# Editing a nanobody against Christensenella GcvH

The target was GcvH from Christensenella, the lipoyl-carrying protein of the glycine cleavage system. The site was an acid-rich surface of strands and adjoining loops.

Target sequence: MNAPENLRYTQTHEWIAFTQDGKAKIGITDYAQQVLGDVVYVSLPHSGEEYKKGDIFADVESVKTEAEIYMPMDGKILTANMALVEQPQRVNEDAYGSWLVEVRGLKDEGLLGAAEYEKFVEALSTNG

Starting nanobody (VHH): EVQLVESGGGLVQAGGSLRLSCVASGIDISRYRYAWYRQPPGNERDWVATILSTSTSYADSVKGRFTVSRDNAKNTLYLQMNSLEPEDTATYYCWDDRRDIWGQGTLVTVSS

Backbone model:
């Protein structure tokens, strides 16, 4: 599946959807869920937690492995998506609809657009 | 058998310091999310601090005064509490997110 044009991306495979009033949603990309395999657990932060750019704020465990999820820039957790705790397989079923957290404080700076992210992922697959 | 055991609580004067310990057994504390919560008398449990890998986060009410850390060699989670206030009086619990396991708690009483 192609990366949605309206999102922003990181090289560690997070997507960011900027919404109103300085809020944003963060999830993992379709590429990331494919690499992980069947997701069985999602560890999400508590509302009110604050993280700096590059901090690990969440963890996703699959039948094969686990992945640490990185904060793309300084921000504060507003809401965690508890539906994913109950049904973690939704990450596999609809990665771009399965936001992990809603955050405040993020800005659309230094992030990849969809075309840039797709080129980045293609380079990983081609070079093995 | 997975267990978390808190210790280090006690009576302390306002402005003082305490260091709480949470010793884990049966698990590798260097992984997964661990957190401290506290339950003031007659109230619900409140989140205090979280550690995940090397990242830490704090409730606004304790930021700058409390520090969470872990010692992987001792399989122990710590909460360093400085500049204690009477409002910090509570039973403090450590929590393993992955397994939803709580310790038994350790009581901290801060006198004015």

Nothing was measured in a laboratory: structures and outcomes alike were computed. Numbering ran sequentially along each chain, without an antibody scheme. Every edit was made to the nanobody and compared with the parent sequence, the best design at that point. Only edits that improved on it were carried forward.

## Tyrosine 32 to lysine

Tyr32, in CDR1, only grazed the target's Asp59, Glu61 and Glu66. The binder bearing lysine was predicted to engage the target much more tightly than the parent sequence did. Lys32 formed salt bridges with Asp59 and Glu66, and the binder's Asp97 gained packing against target Tyr41. A flexible, positive side chain probably suited this acidic cluster better than a neutral ring. Lys32 joined the parent sequence.

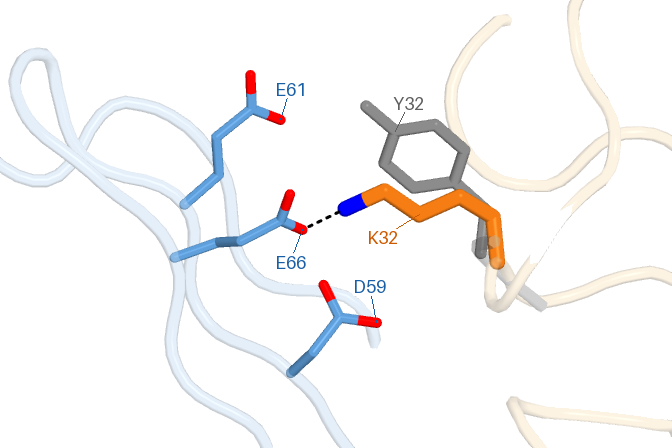
Tyrosine 32 to lysine beside Asp59, Glu61 and Glu66, with the old side chain gray, the new one orange and target residues blue. Each close-up shows one of several predicted models, with close polar atoms joined by dashes; the text goes by what most predictions agree on, which may be fewer bonds.

## Aspartate 97 to tyrosine

Asp97, in CDR3, hydrogen-bonded to the target's Tyr41 and Ser43 and packed against Tyr41. The tyrosine form was predicted to grip much less tightly. Tyr97 packed against and hydrogen-bonded to target Glu49 instead. New salt bridges from the binder's Arg98 to Asp59 and Glu66 apparently could not offset the lost bonds.

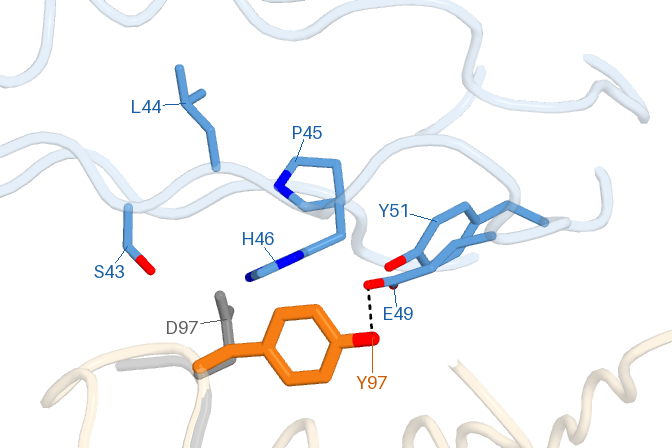
Aspartate 97 to tyrosine near target Ser43, His46, Glu49 and Tyr51, with the old binder laid onto the new pose.

## Arginine 98 to threonine

Arg98, also in CDR3, lay against the target's Tyr41 and formed a salt bridge with Glu61. Swapped into the parent sequence, threonine greatly impaired predicted binding. It merely brushed Ser43, probably lacking both the reach and the charge to replace arginine.

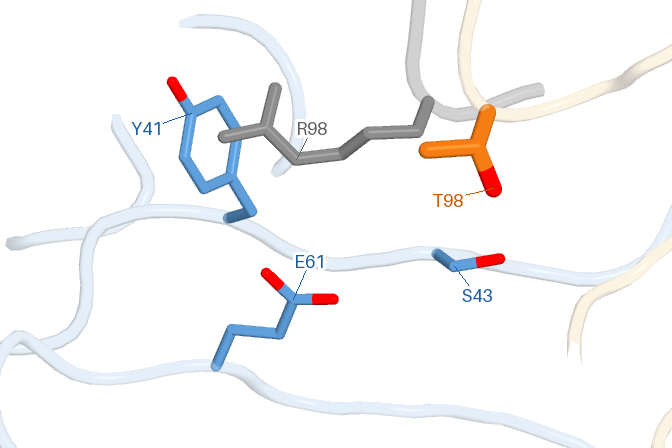
Arginine 98 to threonine, with target Tyr41, Ser43 and Glu61.

## Arginine 98 to glutamate

This edit reversed the charge facing target Glu61. The binder bearing glutamate was expected to engage far less tightly than the parent sequence. Glu98 still packed against Tyr41, but the salt bridge disappeared and CDR2 contacts shifted. Repulsion from the acidic surface was a likely contributor.

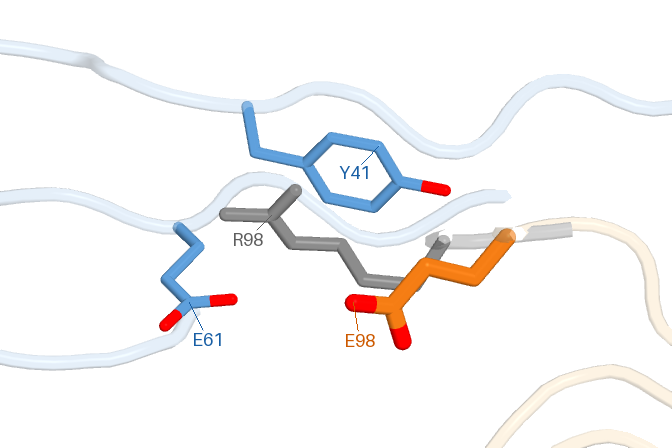
Arginine 98 to glutamate, with target Tyr41 and Glu61.

## Arginine 33 to proline

Arg33, in CDR1, formed a salt bridge with the target's Glu49 and packed against Pro45. It also hydrogen-bonded to Ser43, Tyr51 and the backbones of Leu44 and Phe57. The proline form had a much weaker predicted grip. No reliable pose emerged, but proline could not have donated those hydrogen bonds and may also have distorted the loop.

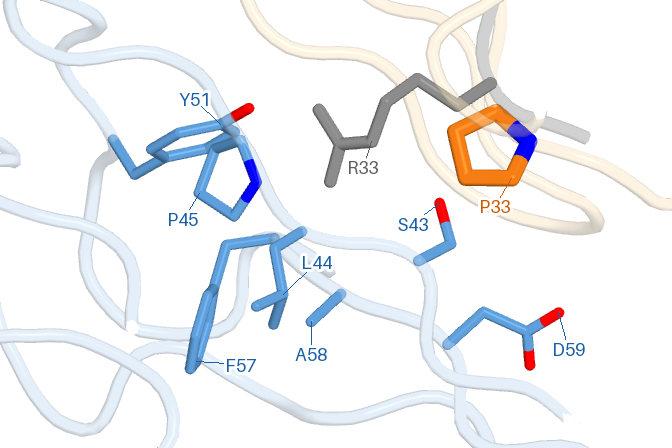
Arginine 33 to proline near target Ser43, Leu44, Pro45, Tyr51 and Phe57.

## Arginine 33 to tyrosine

Here a ring with a hydroxyl replaced the arginine bridging to target Glu49. The change sharply impaired modelled binding. Tyr33 kept the packing against Pro45 and hydrogen-bonded to His46 and Glu49. A single hydroxyl seemed a poor substitute for arginine's charge and fan of hydrogen-bond donors.

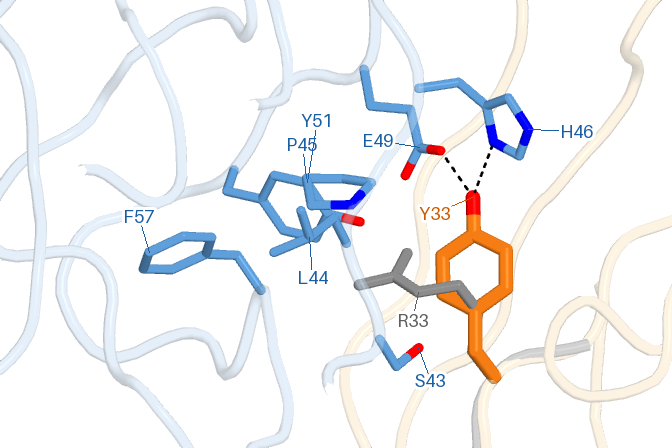
Arginine 33 to tyrosine near target Pro45, His46, Glu49 and Tyr51.

## Aspartate 97 to glycine

This edit removed the side chain that sat by the target's Tyr41 and Ser43. The binder bearing glycine was predicted to engage much less tightly. Gly97 made only glancing contact with Ser43 and Leu44, and the binder's Leu52 and Ser55 lost some packing. Aspartate's hydrogen bonds may have helped seat the wider interface.

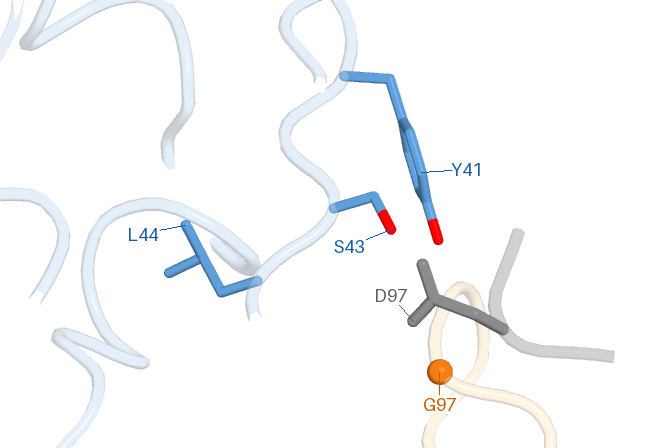
Aspartate 97 to glycine, with target Tyr41, Ser43 and Leu44.

## Arginine 98 to lysine

Lysine preserved the positive charge that met target Glu61. This form was predicted to grip less tightly. Lys98 retained both the salt bridge and the packing against Tyr41, although the binder's Arg31 lost its bridge to Glu66 and Asp97 its packing on Tyr41. Arginine's flat, broad tip may have fitted better.

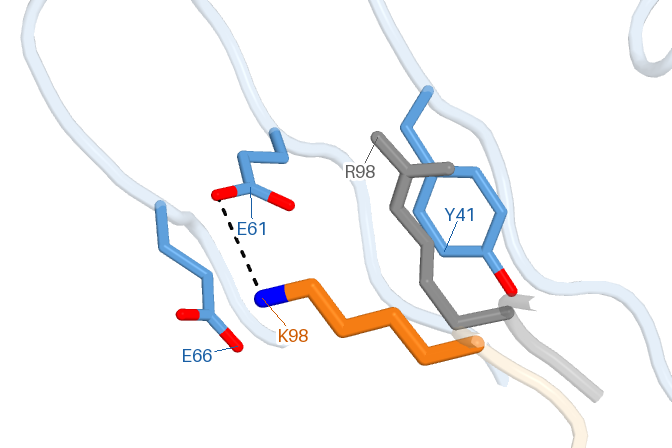
Arginine 98 to lysine, with target Tyr41, Glu61 and Glu66.

## Arginine 98 to serine

A small polar residue replaced the arginine spanning target Tyr41 and Glu61. Serine greatly impaired computed binding. The pose was too uncertain to interpret, though the result fitted a need for length and positive charge.

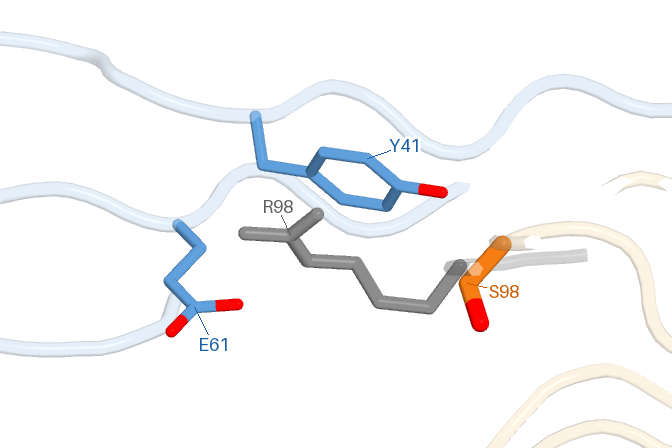
Arginine 98 to serine, with target Tyr41 and Glu61.

## Arginine 33 to phenylalanine

A nonpolar ring replaced the arginine bonded to the target's Ser43, Glu49 and Tyr51. The binder bearing it was predicted to engage far less tightly. It had no dependable pose, and presumably left arginine's polar partners unsatisfied.

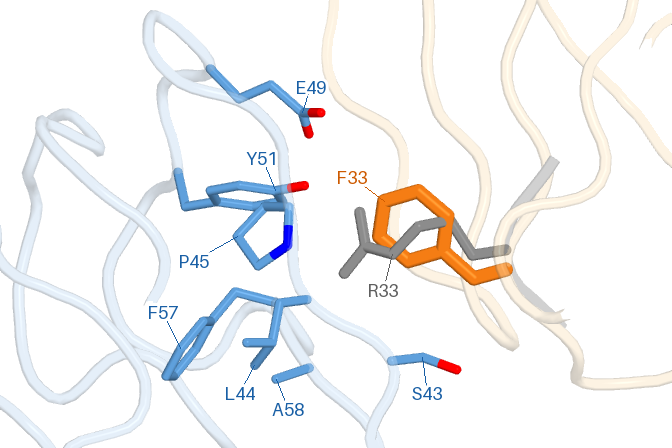
Arginine 33 to phenylalanine near target Ser43, Pro45, Glu49, Tyr51 and Phe57.

## Arginine 98 to tyrosine

Tyrosine offered a flat, polar side chain where arginine had met target Tyr41 and Glu61. This form was expected to grip much less tightly. Tyr98 packed against Tyr41 and hydrogen-bonded to Glu61. Touching the same partners was apparently not enough without the charge.

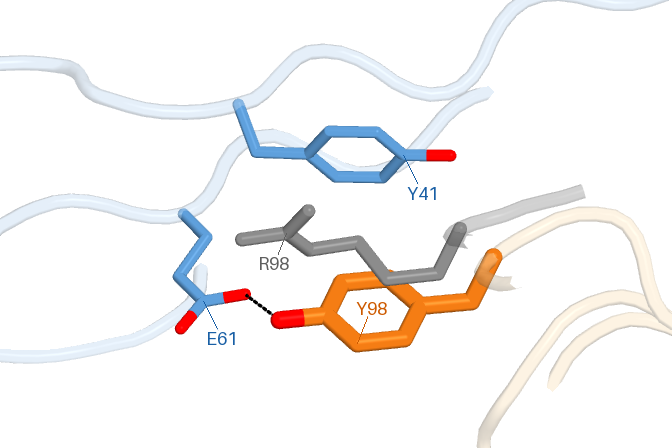
Arginine 98 to tyrosine, with target Tyr41 and Glu61.

## Serine 55 to leucine

Ser55, in CDR2, rested against the target's Tyr51 and Asp55 and hydrogen-bonded to the Ile56 backbone. Swapped in, leucine severely impaired predicted binding. It kept the packing but lost the hydrogen bond, while the binder's Leu52 lost contact with Ala58. The spot probably favored a small hydroxyl over hydrophobic bulk.

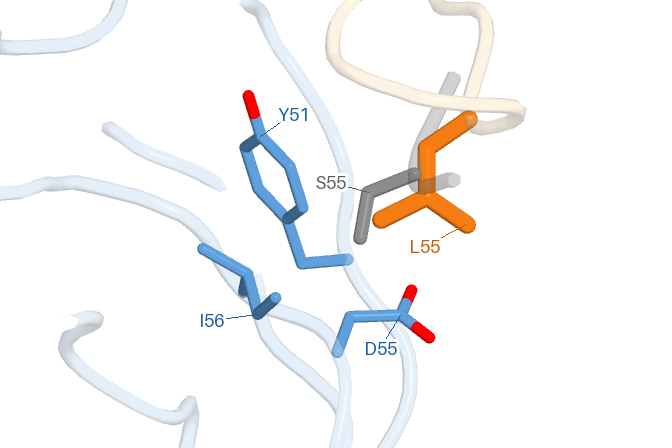
Serine 55 to leucine, with target Tyr51, Asp55 and Ile56.

## Aspartate 97 to asparagine

An amide of similar size replaced the carboxylate beside target Tyr41 and Ser43. The binder bearing asparagine was predicted to engage much less tightly. No trustworthy pose was available to explain this, but a carboxylate may have been the better acceptor for the target's hydroxyls.

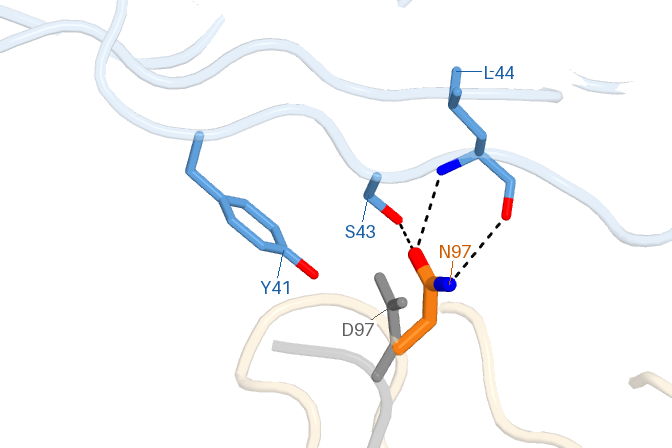
Aspartate 97 to asparagine, with target Tyr41, Ser43 and Leu44.

## Serine 30 to glycine

Ser30, in CDR1, had no consistent contact with the target. The glycine form was predicted to grip more tightly. Gly30 made no steady contact either, and the neighboring Arg31 now paired with target Glu68 rather than Glu66. The contacts did not explain the gain, although glycine may have eased the loop's conformation. Gly30 joined Lys32 in the parent sequence.

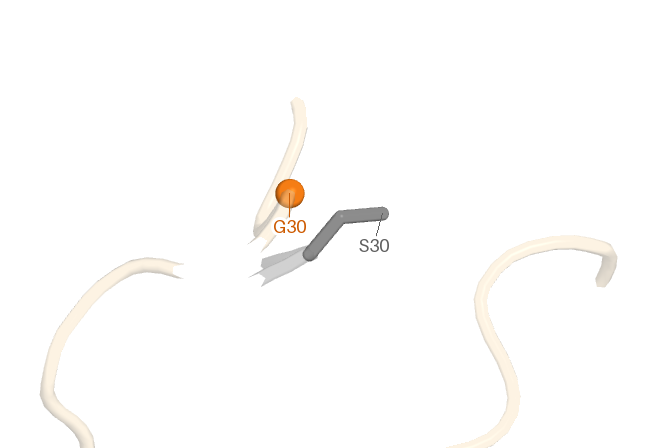
Serine 30 to glycine, with no target residue close enough to be drawn.

## Arginine 31 to tyrosine

Arg31, in CDR1, formed a salt bridge with the target's Glu68. Swapped into the new parent sequence, tyrosine impaired modelled binding. Tyr31 found no lasting contact, so the lost charge pair was the likely cause.

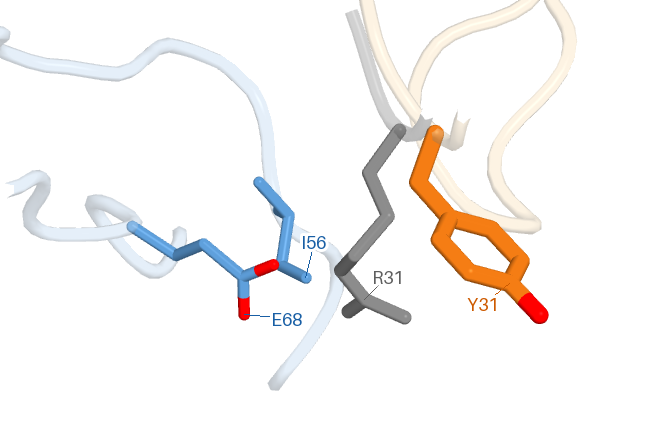
Arginine 31 to tyrosine, with target Ile56 and Glu68.

## Aspartate 97 to tyrosine, with Gly30

In this parent sequence, Asp97 still bonded to target Tyr41 and Ser43. The binder bearing tyrosine was predicted to engage far less tightly. Tyr97 lay against Leu44, Pro45 and Glu49 and hydrogen-bonded to Glu49, while the binder's Arg33 lost its hold on Leu44. The ring seemed to abandon aspartate's partners and intrude on those of Arg33.

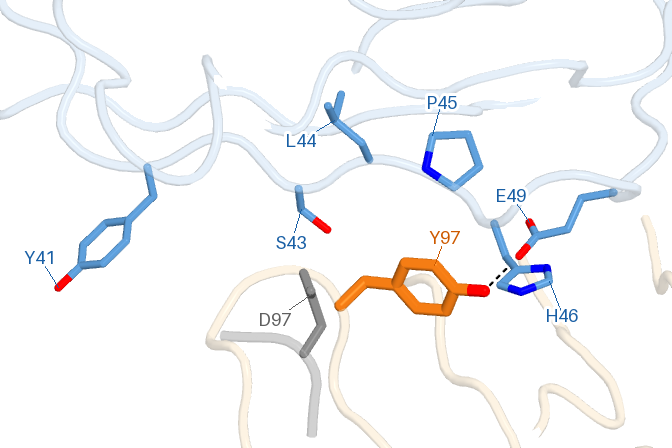
Aspartate 97 to tyrosine near target Tyr41, Ser43, Leu44, Pro45 and Glu49.

## Alanine 35 to asparagine

Ala35, at the end of CDR1, made no persistent target contact. The asparagine form was predicted to grip less tightly. Asn35 reached target His46, but the binder's Arg33 and Asp97 lost packing against Leu44 and Tyr41, respectively. The added bulk may have unsettled more valuable contacts.

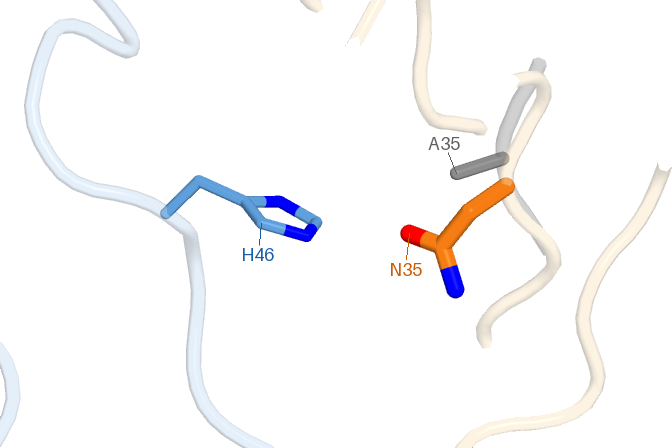
Alanine 35 to asparagine, with target His46.

## Arginine 33 to phenylalanine, with Gly30

Arg33 still bridged to target Glu49, bonded to Ser43 and the Leu44 and Phe57 backbones, and packed against Leu44 and Pro45. Phenylalanine greatly impaired predicted binding. Again no reliable pose emerged, consistent with a need for arginine's polar network.

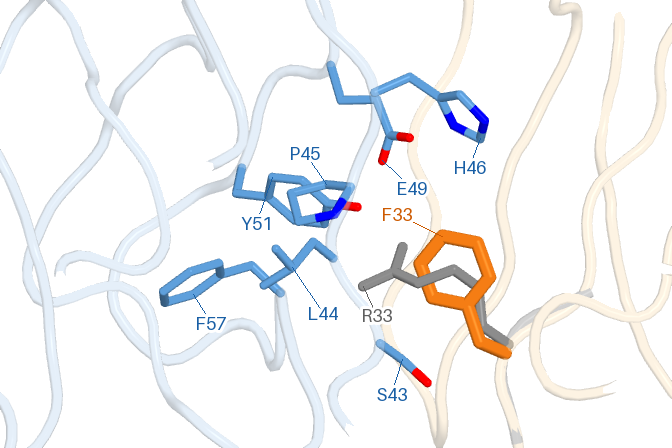
Arginine 33 to phenylalanine near target Ser43, Leu44, Pro45, Glu49 and Phe57.

## Aspartate 97 to serine

A hydroxyl replaced the carboxylate bonded to target Tyr41 and Ser43. The binder bearing serine was expected to engage much less tightly. Ser97 scarcely reached Ser43, and the binder's Ser55 and Lys63 lost their bonds to Ile56 and Glu50. Serine was probably too short and too weak an acceptor.

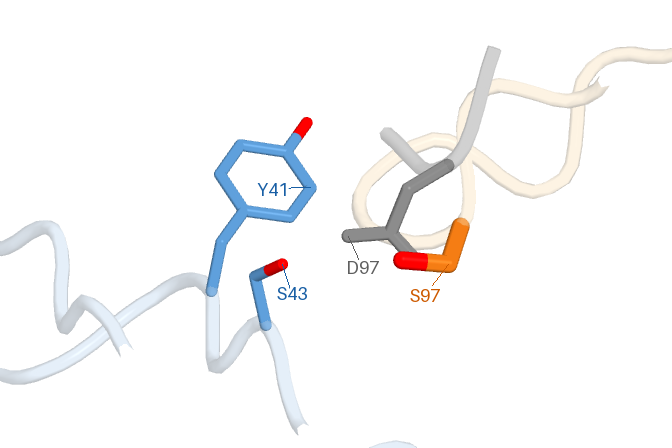
Aspartate 97 to serine, with target Tyr41 and Ser43.

## The final design and what the target favored

The best design combined tyrosine 32 to lysine with serine 30 to glycine. It was predicted to bind far better than the starting nanobody, with moderate confidence in the modelled interface.

Final sequence: EVQLVESGGGLVQAGGSLRLSCVASGIDIGRKRYAWYRQPPGNERDWVATILSTSTSYADSVKGRFTVSRDNAKNTLYLQMNSLEPEDTATYYCWDDRRDIWGQGTLVTVSS

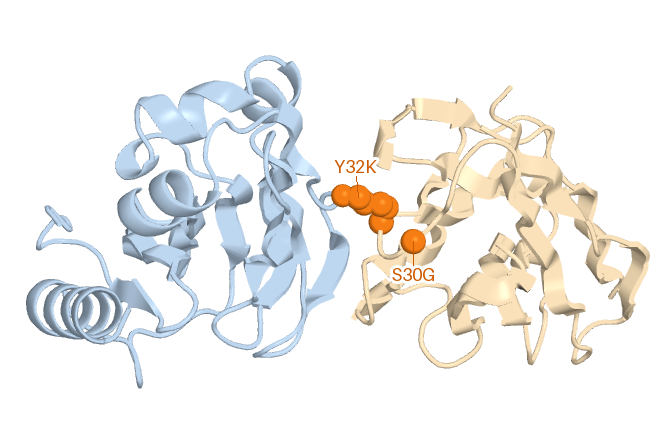
The final complex, with the target pale blue, the binder pale orange and side chains that differ from the start as orange spheres.

The predictions favored long, positive side chains facing the target's acids: Arg31 at Glu68, Lys32 at Asp59 and Glu66, Arg33 at Glu49, and Arg98 at Glu61. Arg33 also supplied a hydrogen-bond network, and even lysine fell short of Arg98. Despite the acidic surface, binder position 97 favored aspartate, bonded to target Tyr41 and Ser43. Small residues suited the binder elsewhere: serine at 55 for the Ile56 backbone, alanine at 35 and glycine at 30. The binder's Tyr37, Trp47 and Leu52 added packing but were not varied.

The predictions argued against aromatic replacements for the arginines, neutral or negative residues at 98, loss of the carboxylate at 97, and added bulk at 35 or 55.